Biochemist: How does a binder grip a largely helical surface where greasy isoleucine and leucine side chains lie among positively charged lysines? That is the problem on translation initiation factor IF-3 from an unclassified member of the Enterobacteriaceae.

The target sequence is MNNLKLSKVRLNNENGKLIGIFSLNEALLKSEELNLDLVEINSNTTPPICKLMNYGKFLYKKKRIIKKKNNKILQIKEIKFRPVTNNNDYIIKTKKIIKFLKNGNKTKITIKFKGRETIHKNLGENILERIKKNICDNLKIAIIESFSKKLENQQLLMILAPKNNSI

The starting nanobody, our first reference, is QVQLQESGGGLVQAGGSLRLSCAASGNDIEDMIMGWYRQAPGKEREFVAAILGERWLFYADSVKGRFTISRDNAKNTVYLQMNSLKPEDTAVYYCASDIVVYWGQGTQVTVSS

Predicted structure:
Amino acid sequence: MNNLKLSKVRLNNENGKLIGIFSLNEALLKSEELNLDLVEINSNTTPPICKLMNYGKFLYKKKRIIKKKNNKILQIKEIKFRPVTNNNDYIIKTKKIIKFLKNGNKTKITIKFKGRETIHKNLGENILERIKKNICDNLKIAIIESFSKKLENQQLLMILAPKNNSI
Amino acid sequence: QVQLQESGGGLVQAGGSLRLSCAASGNDIEDMIMGWYRQAPGKEREFVAAILGERWLFYADSVKGRFTISRDNAKNTVYLQMNSLKPEDTAVYYCASDIVVYWGQGTQVTVSS
Repeated sequence: MNNLKLSKVRLNNENGKLIGIFSLNEALLKSEELNLDLVEINSNTTPPICKLMNYGKFLYKKKRIIKKKNNKILQIKEIKFRPVTNNNDYIIKTKKIIKFLKNGNKTKITIKFKGRETIHKNLGENILERIKKNICDNLKIAIIESFSKKLENQQLLMILAPKNNSI
Repeated sequence: QVQLQESGGGLVQAGGSLRLSCAASGNDIEDMIMGWYRQAPGKEREFVAAILGERWLFYADSVKGRFTISRDNAKNTVYLQMNSLKPEDTAVYYCASDIVVYWGQGTQVTVSS
């Protein structure tokens, strides 16, 4: 917008209708009167085309459109735990689970056992139950789609589906 | 690694209000999931409210419309504004962080009829 001090702009209203051709100063006064932002939408024309709009609302709508399209592409994300998991690992991985669910992804939670770790089946079950209680029961951001309590292929599995109001 | 200290409990008449505070030290709460839980005598500890990020707020059905959770990251503090209090709200209230990994020591709230 530098060097537009004396130049004209082609000004559109909030609905996209051409109001007229004004100086930059006149267009700024109109934006202030309407409590709207003056936004240049096409700089390749002479005079450049500007629009009166609420720019914060425009960015919010643009962000929502992109997110809505991504929600049609369901990817199953996987997070793996060992039966012996310290607090730091639990926090990091559970925050990732929440982020995947907020983004609309189903999340597969796998407890992987190696060798003699299978004697610690109860520790793996406790991790899954802890996640279920916090994410599904308390926060209610997901539902359980599948929950295997039997050790198969040295794994315990739980699949969470996001709880969305719109698809 | 984070220490949580609740305050603001006390005795209040039914219909009254209290504001609980949870001051955190040892780590910043800005990136944490913070929550409030309560335990009445003879009952299991139950979920009350949680805050994720700036604006994701979660409430138990029994407190919706009456309680409000909020945070002040500059003061490293989480709040629970409790309005229209009922005798069944009587409990020890606990602050918790990071998906219930760290707990405070609790603050007693007693609502008389």

Structural biologist: Every structure and outcome here is a prediction, with no measured affinity behind it. Numbering runs sequentially along each chain, without an antibody scheme.

Biochemist: Suppose D98N is present in CDR3. Does the nanobody become a poorer binder?

Structural biologist: Yes, a far poorer one, by prediction. Asp98 lies against the target's Ile91 and forms a salt bridge with its Lys95. Asparagine has a similar shape but no charge, and the complex can no longer be modelled reliably.

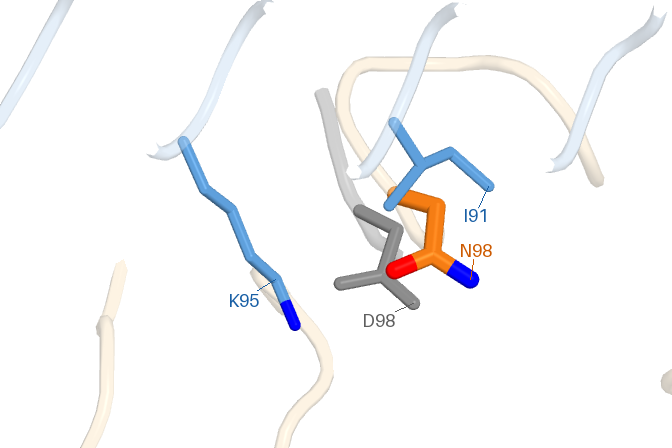
D98N beside target Ile91 and Lys95, with the old side chain gray, the new one orange and target residues blue. These views use one predicted model apiece and draw its polar contacts as dashes; a bond that most other predictions lack is treated as absent in the text.

Biochemist: Does D98S outperform the reference?

Structural biologist: No, its predicted binding is far weaker. Serine also gives up the charge, and again no trustworthy arrangement emerges. We keep Asp98.

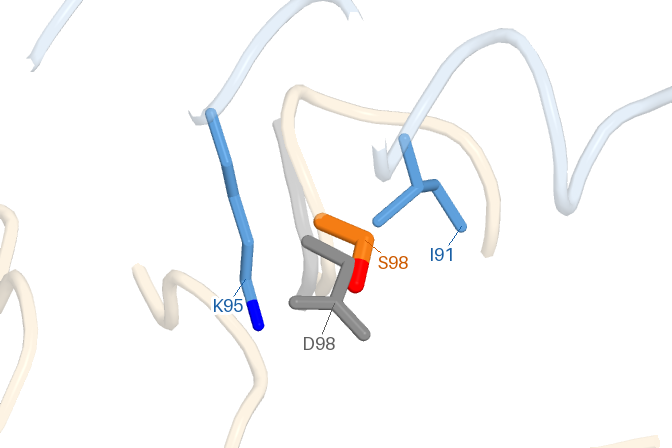
D98S with target Ile91 and Lys95.

Biochemist: How does F58Y in CDR2 affect recognition?

Structural biologist: Predicted recognition improves. The ring still rests on the target's Leu139 and Ile141, while the added hydroxyl allows a hydrogen bond to its Lys102. That apparently outweighs a lost backbone hydrogen bond between binder Ile99 and target Asn134. This becomes the reference.

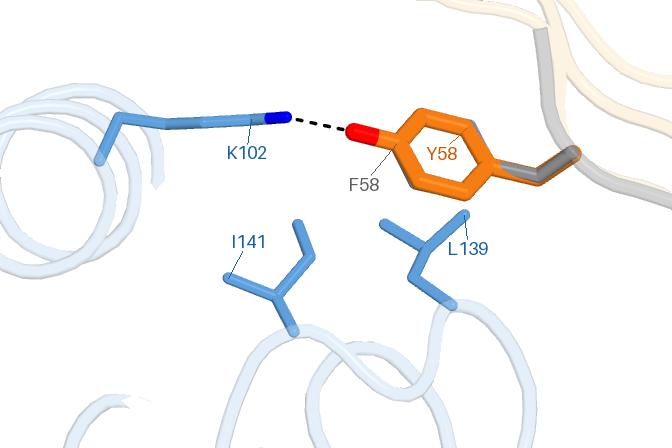
F58Y with target Lys102, Leu139 and Ile141.

Biochemist: Would E54D, also in CDR2, weaken binding?

Structural biologist: No, it is predicted to be about as good. Neither acid makes lasting contact with the target. Binder Ile99 picks up contact with target Tyr90, without evident benefit, and Glu54 stays.

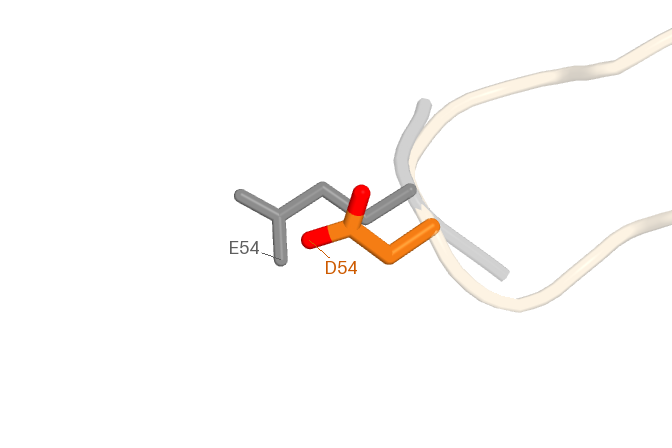
E54D, with no target residue near enough to draw.

Biochemist: Does W56D in that loop beat the reference?

Structural biologist: Yes, it is expected to bind better. Tryptophan leans against the target's Lys102, whereas aspartate forms a salt bridge with it, so complementary charge seems more useful here than bulk. The binder's CDR1 residue Ile33 also gains contact with target Lys95. The reference now carries Asp56 and Tyr58.

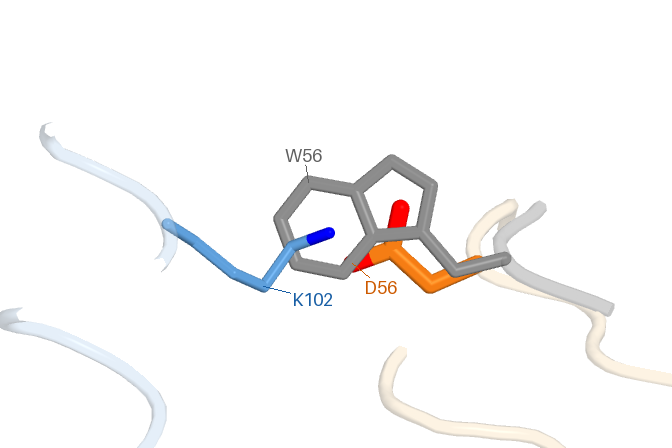
W56D with target Lys102.

Biochemist: What does L57T, between those two, do to recognition?

Structural biologist: Modelled recognition looks essentially the same. Leucine has no steady partner, threonine only grazes the target's Ile167, and the Ile33 contact drops out. Leu57 stays.

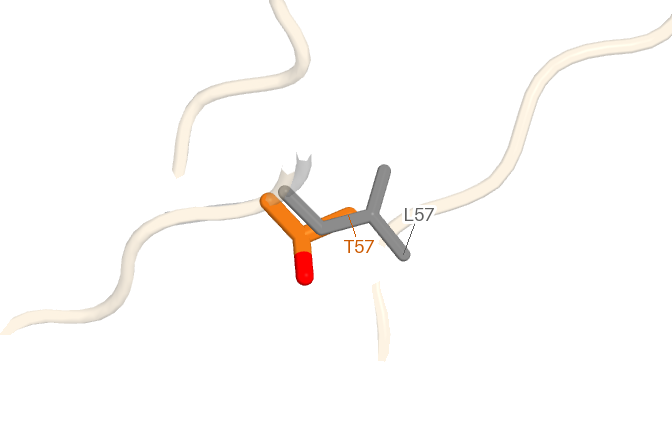
L57T, with no target residue within drawing range.

Biochemist: Suppose we put D98S into this reference. Is it a poorer binder?

Structural biologist: Yes, much poorer in the prediction. Serine still touches target Ile91, but the salt bridge to Lys95 disappears, as does Ile33's contact with that lysine. The CDR2 gains evidently cannot compensate.

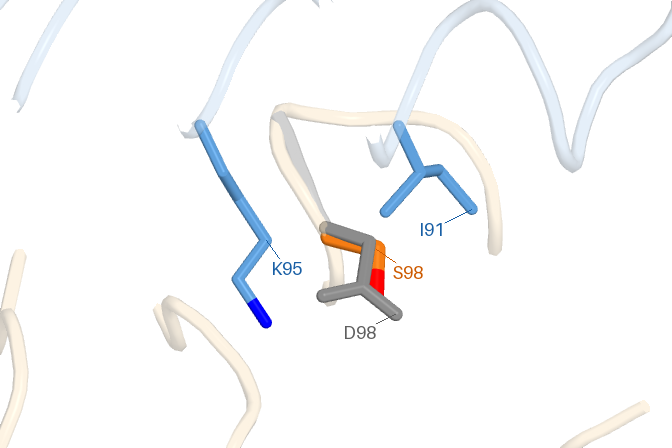
D98S with target Ile91 and Lys95.

Biochemist: Does D98Y outperform the reference?

Structural biologist: No, computed binding falls far short. Tyrosine likewise keeps Ile91 and loses the salt bridge, and Ile33 again leaves Lys95. Small, similar-sized and large neutral replacements all fare badly, which points to the negative charge as the requirement.

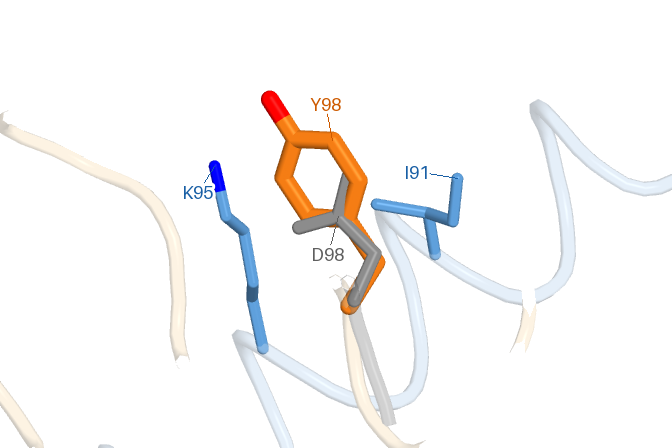
D98Y with target Ile91 and Lys95.

Biochemist: Can you explain the effect of D56T on recognition?

Structural biologist: Predicted recognition suffers greatly. Threonine merely brushes target Lys102, where aspartate pairs with it. Binder Tyr58 also loses its hydrogen bond to that lysine, and binder Leu52 its contact with target Leu139, suggesting that the damage spreads along CDR2.

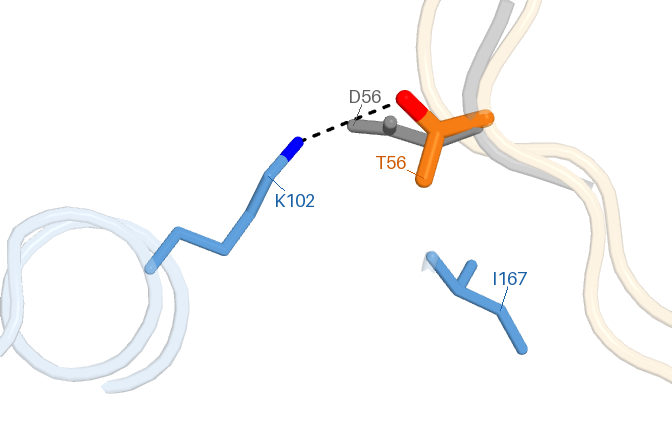
D56T with target Lys102 and Ile167.

Biochemist: Would V100E in CDR3 make a poorer binder?

Structural biologist: No, about as good a one, by prediction. Glutamate preserves valine's backbone hydrogen bond to target Arg130 and adds a salt bridge to Lys133, packing against Asn134 and a hydrogen bond to Asn138. These contacts don't explain the unchanged outcome, though the cost of shedding water from the carboxylate may offset them. Val100 stays.

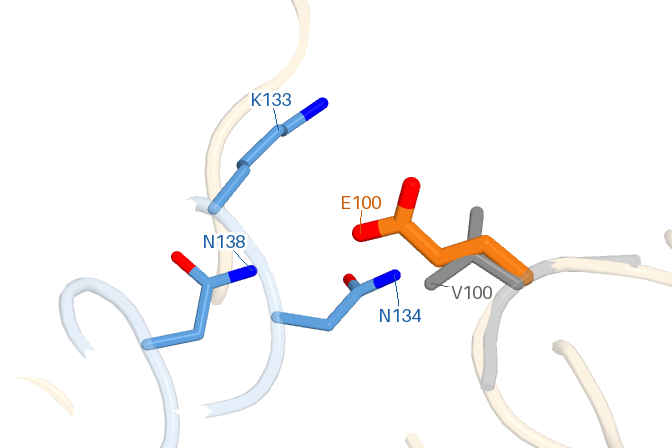
V100E with target Lys133, Asn134 and Asn138.

Biochemist: Does Y102R, at the end of CDR3, bind better than the reference?

Structural biologist: No, it is predicted to underperform. The binder's Tyr102 lightly touches target Asn87 and Ile91, while arginine finds no stable partner. So faint a contact hardly explains the decline.

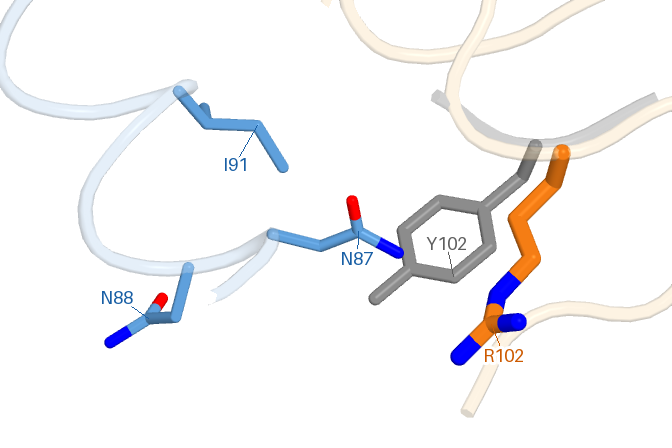
Y102R with target Asn87, Asn88 and Ile91.

Biochemist: How does recognition respond to V100G?

Structural biologist: It is essentially unchanged in the model. The backbone hydrogen bond to target Arg130 fades to a slight touch, and binder Leu52 leaves target Leu139. With glycine and glutamate both tolerated, this side chain seems to matter little. The reference stands.

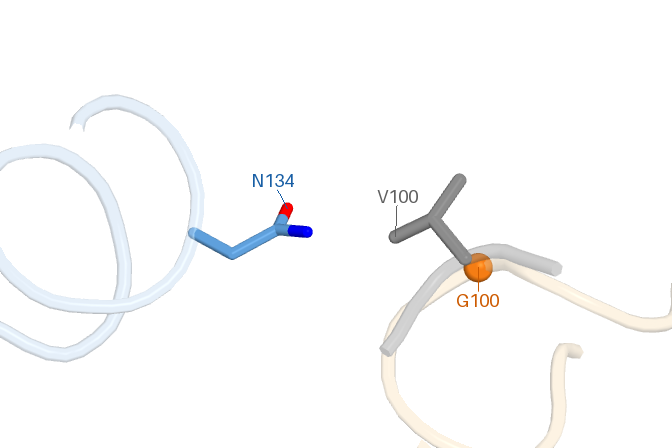
V100G with target Asn134.

Biochemist: Suppose D56L is present. Does binding weaken?

Structural biologist: Yes, it is predicted to. Leucine packs against target Lys102, as tryptophan does, but cannot pair with its charge, and the Ile33 contact goes. The penalty is smaller than threonine's, perhaps because that packing offers partial compensation.

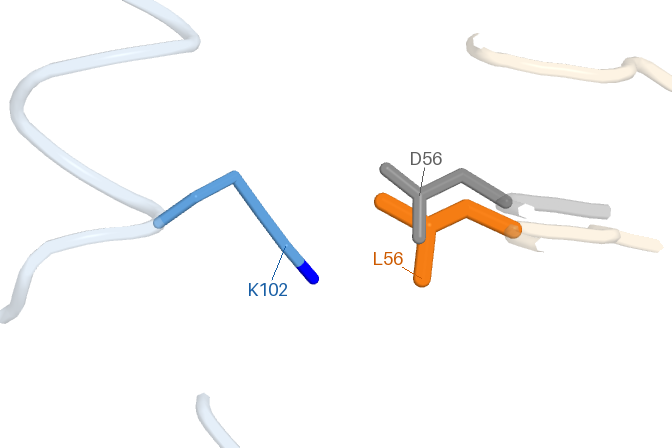
D56L with target Lys102.

Biochemist: Does Y58E outperform the reference?

Structural biologist: No, its expected binding is far weaker. Glutamate trades the hydrogen bond to target Lys102 for a salt bridge and still touches Ile141, but loses Leu139. Both phenylalanine and tyrosine cover that hydrophobic pair, so the ring probably matters more than a second acid beside the lysine.

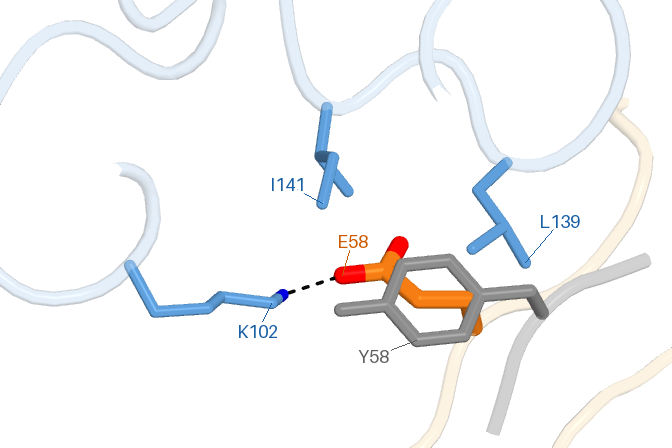
Y58E with target Lys102, Leu139 and Ile141.

Biochemist: What is the effect of Y102S on recognition?

Structural biologist: Modelled recognition suffers badly, more than with arginine. Serine loses the light contacts with target Asn87 and Ile91, and binder Leu52 slips off target Leu139. The contacts scarcely account for so large a drop. Since charged and neutral replacements both hurt, tyrosine may support the loop's shape.

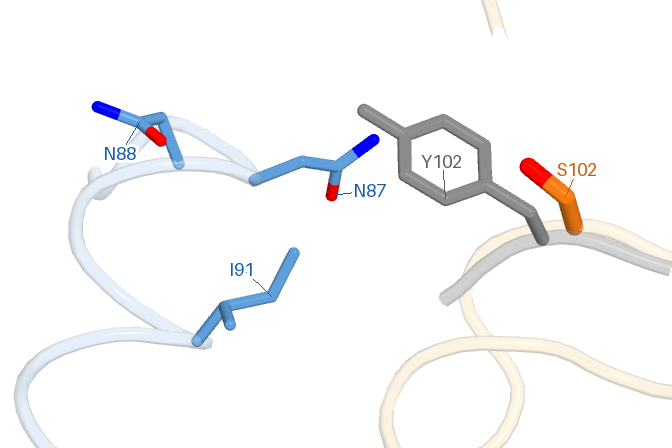
Y102S with target Asn87, Asn88 and Ile91.

Biochemist: Would V101M in CDR3 leave a poorer binder?

Structural biologist: Yes, a far poorer one is predicted. Methionine keeps valine's contacts with target Asn87, Tyr90 and Ile91 and reaches Arg130 too, while binder Ile33 loses target Lys95. Compact, branched valine may fit where a longer, flexible chain disturbs the seating.

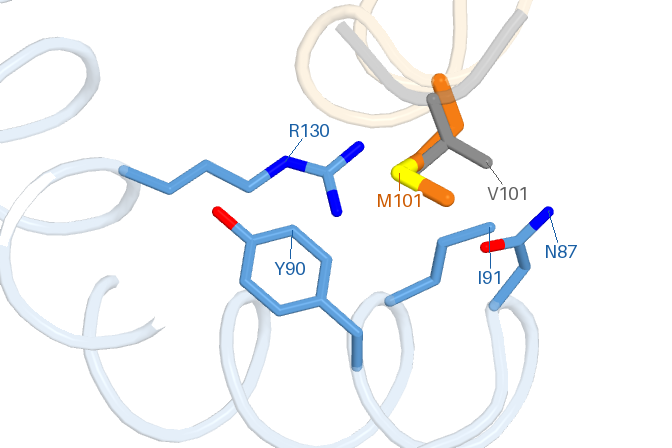
V101M with target Asn87, Tyr90, Ile91 and Arg130.

Biochemist: Which design comes out best overall?

Structural biologist: The one carrying F58Y and W56D. It is predicted to bind far better than the start, with moderate confidence in the modelled interface.

Its sequence is QVQLQESGGGLVQAGGSLRLSCAASGNDIEDMIMGWYRQAPGKEREFVAAILGERDLYYADSVKGRFTISRDNAKNTVYLQMNSLKPEDTAVYYCASDIVVYWGQGTQVTVSS

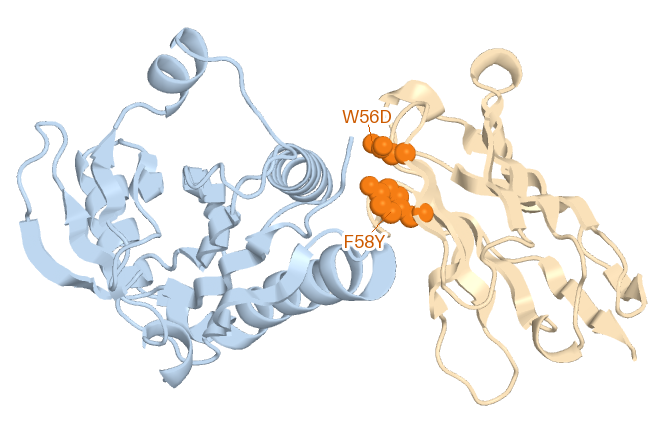
The final complex, with the target pale blue, the binder pale orange and the substituted side chains as orange spheres.

Biochemist: So what does this target want from a binder?

Structural biologist: The predictions favor acids facing particular lysines: binder Asp98 at target Lys95, and Asp56 at Lys102. They favor an aromatic ring at binder position 58, preferably tyrosine, covering target Leu139 and Ile141 while hydrogen bonding to Lys102. In CDR3, they favor compact Val101 against target Tyr90 and Ile91, with Tyr102 kept beside it.

Binder Phe47, Leu52 and Ile99 add hydrophobic packing, and Asp61 pairs with target Lys140, though no trial tests them. Binder positions 54, 57 and 100 tolerate the substitutions tried.

The predictions argue against neutralizing Asp56 or Asp98, replacing the ring at 58 or 102, or lengthening Val101. Nor do they reward every added contact: a new salt bridge brings nothing at position 100 and accompanies a large loss at 58.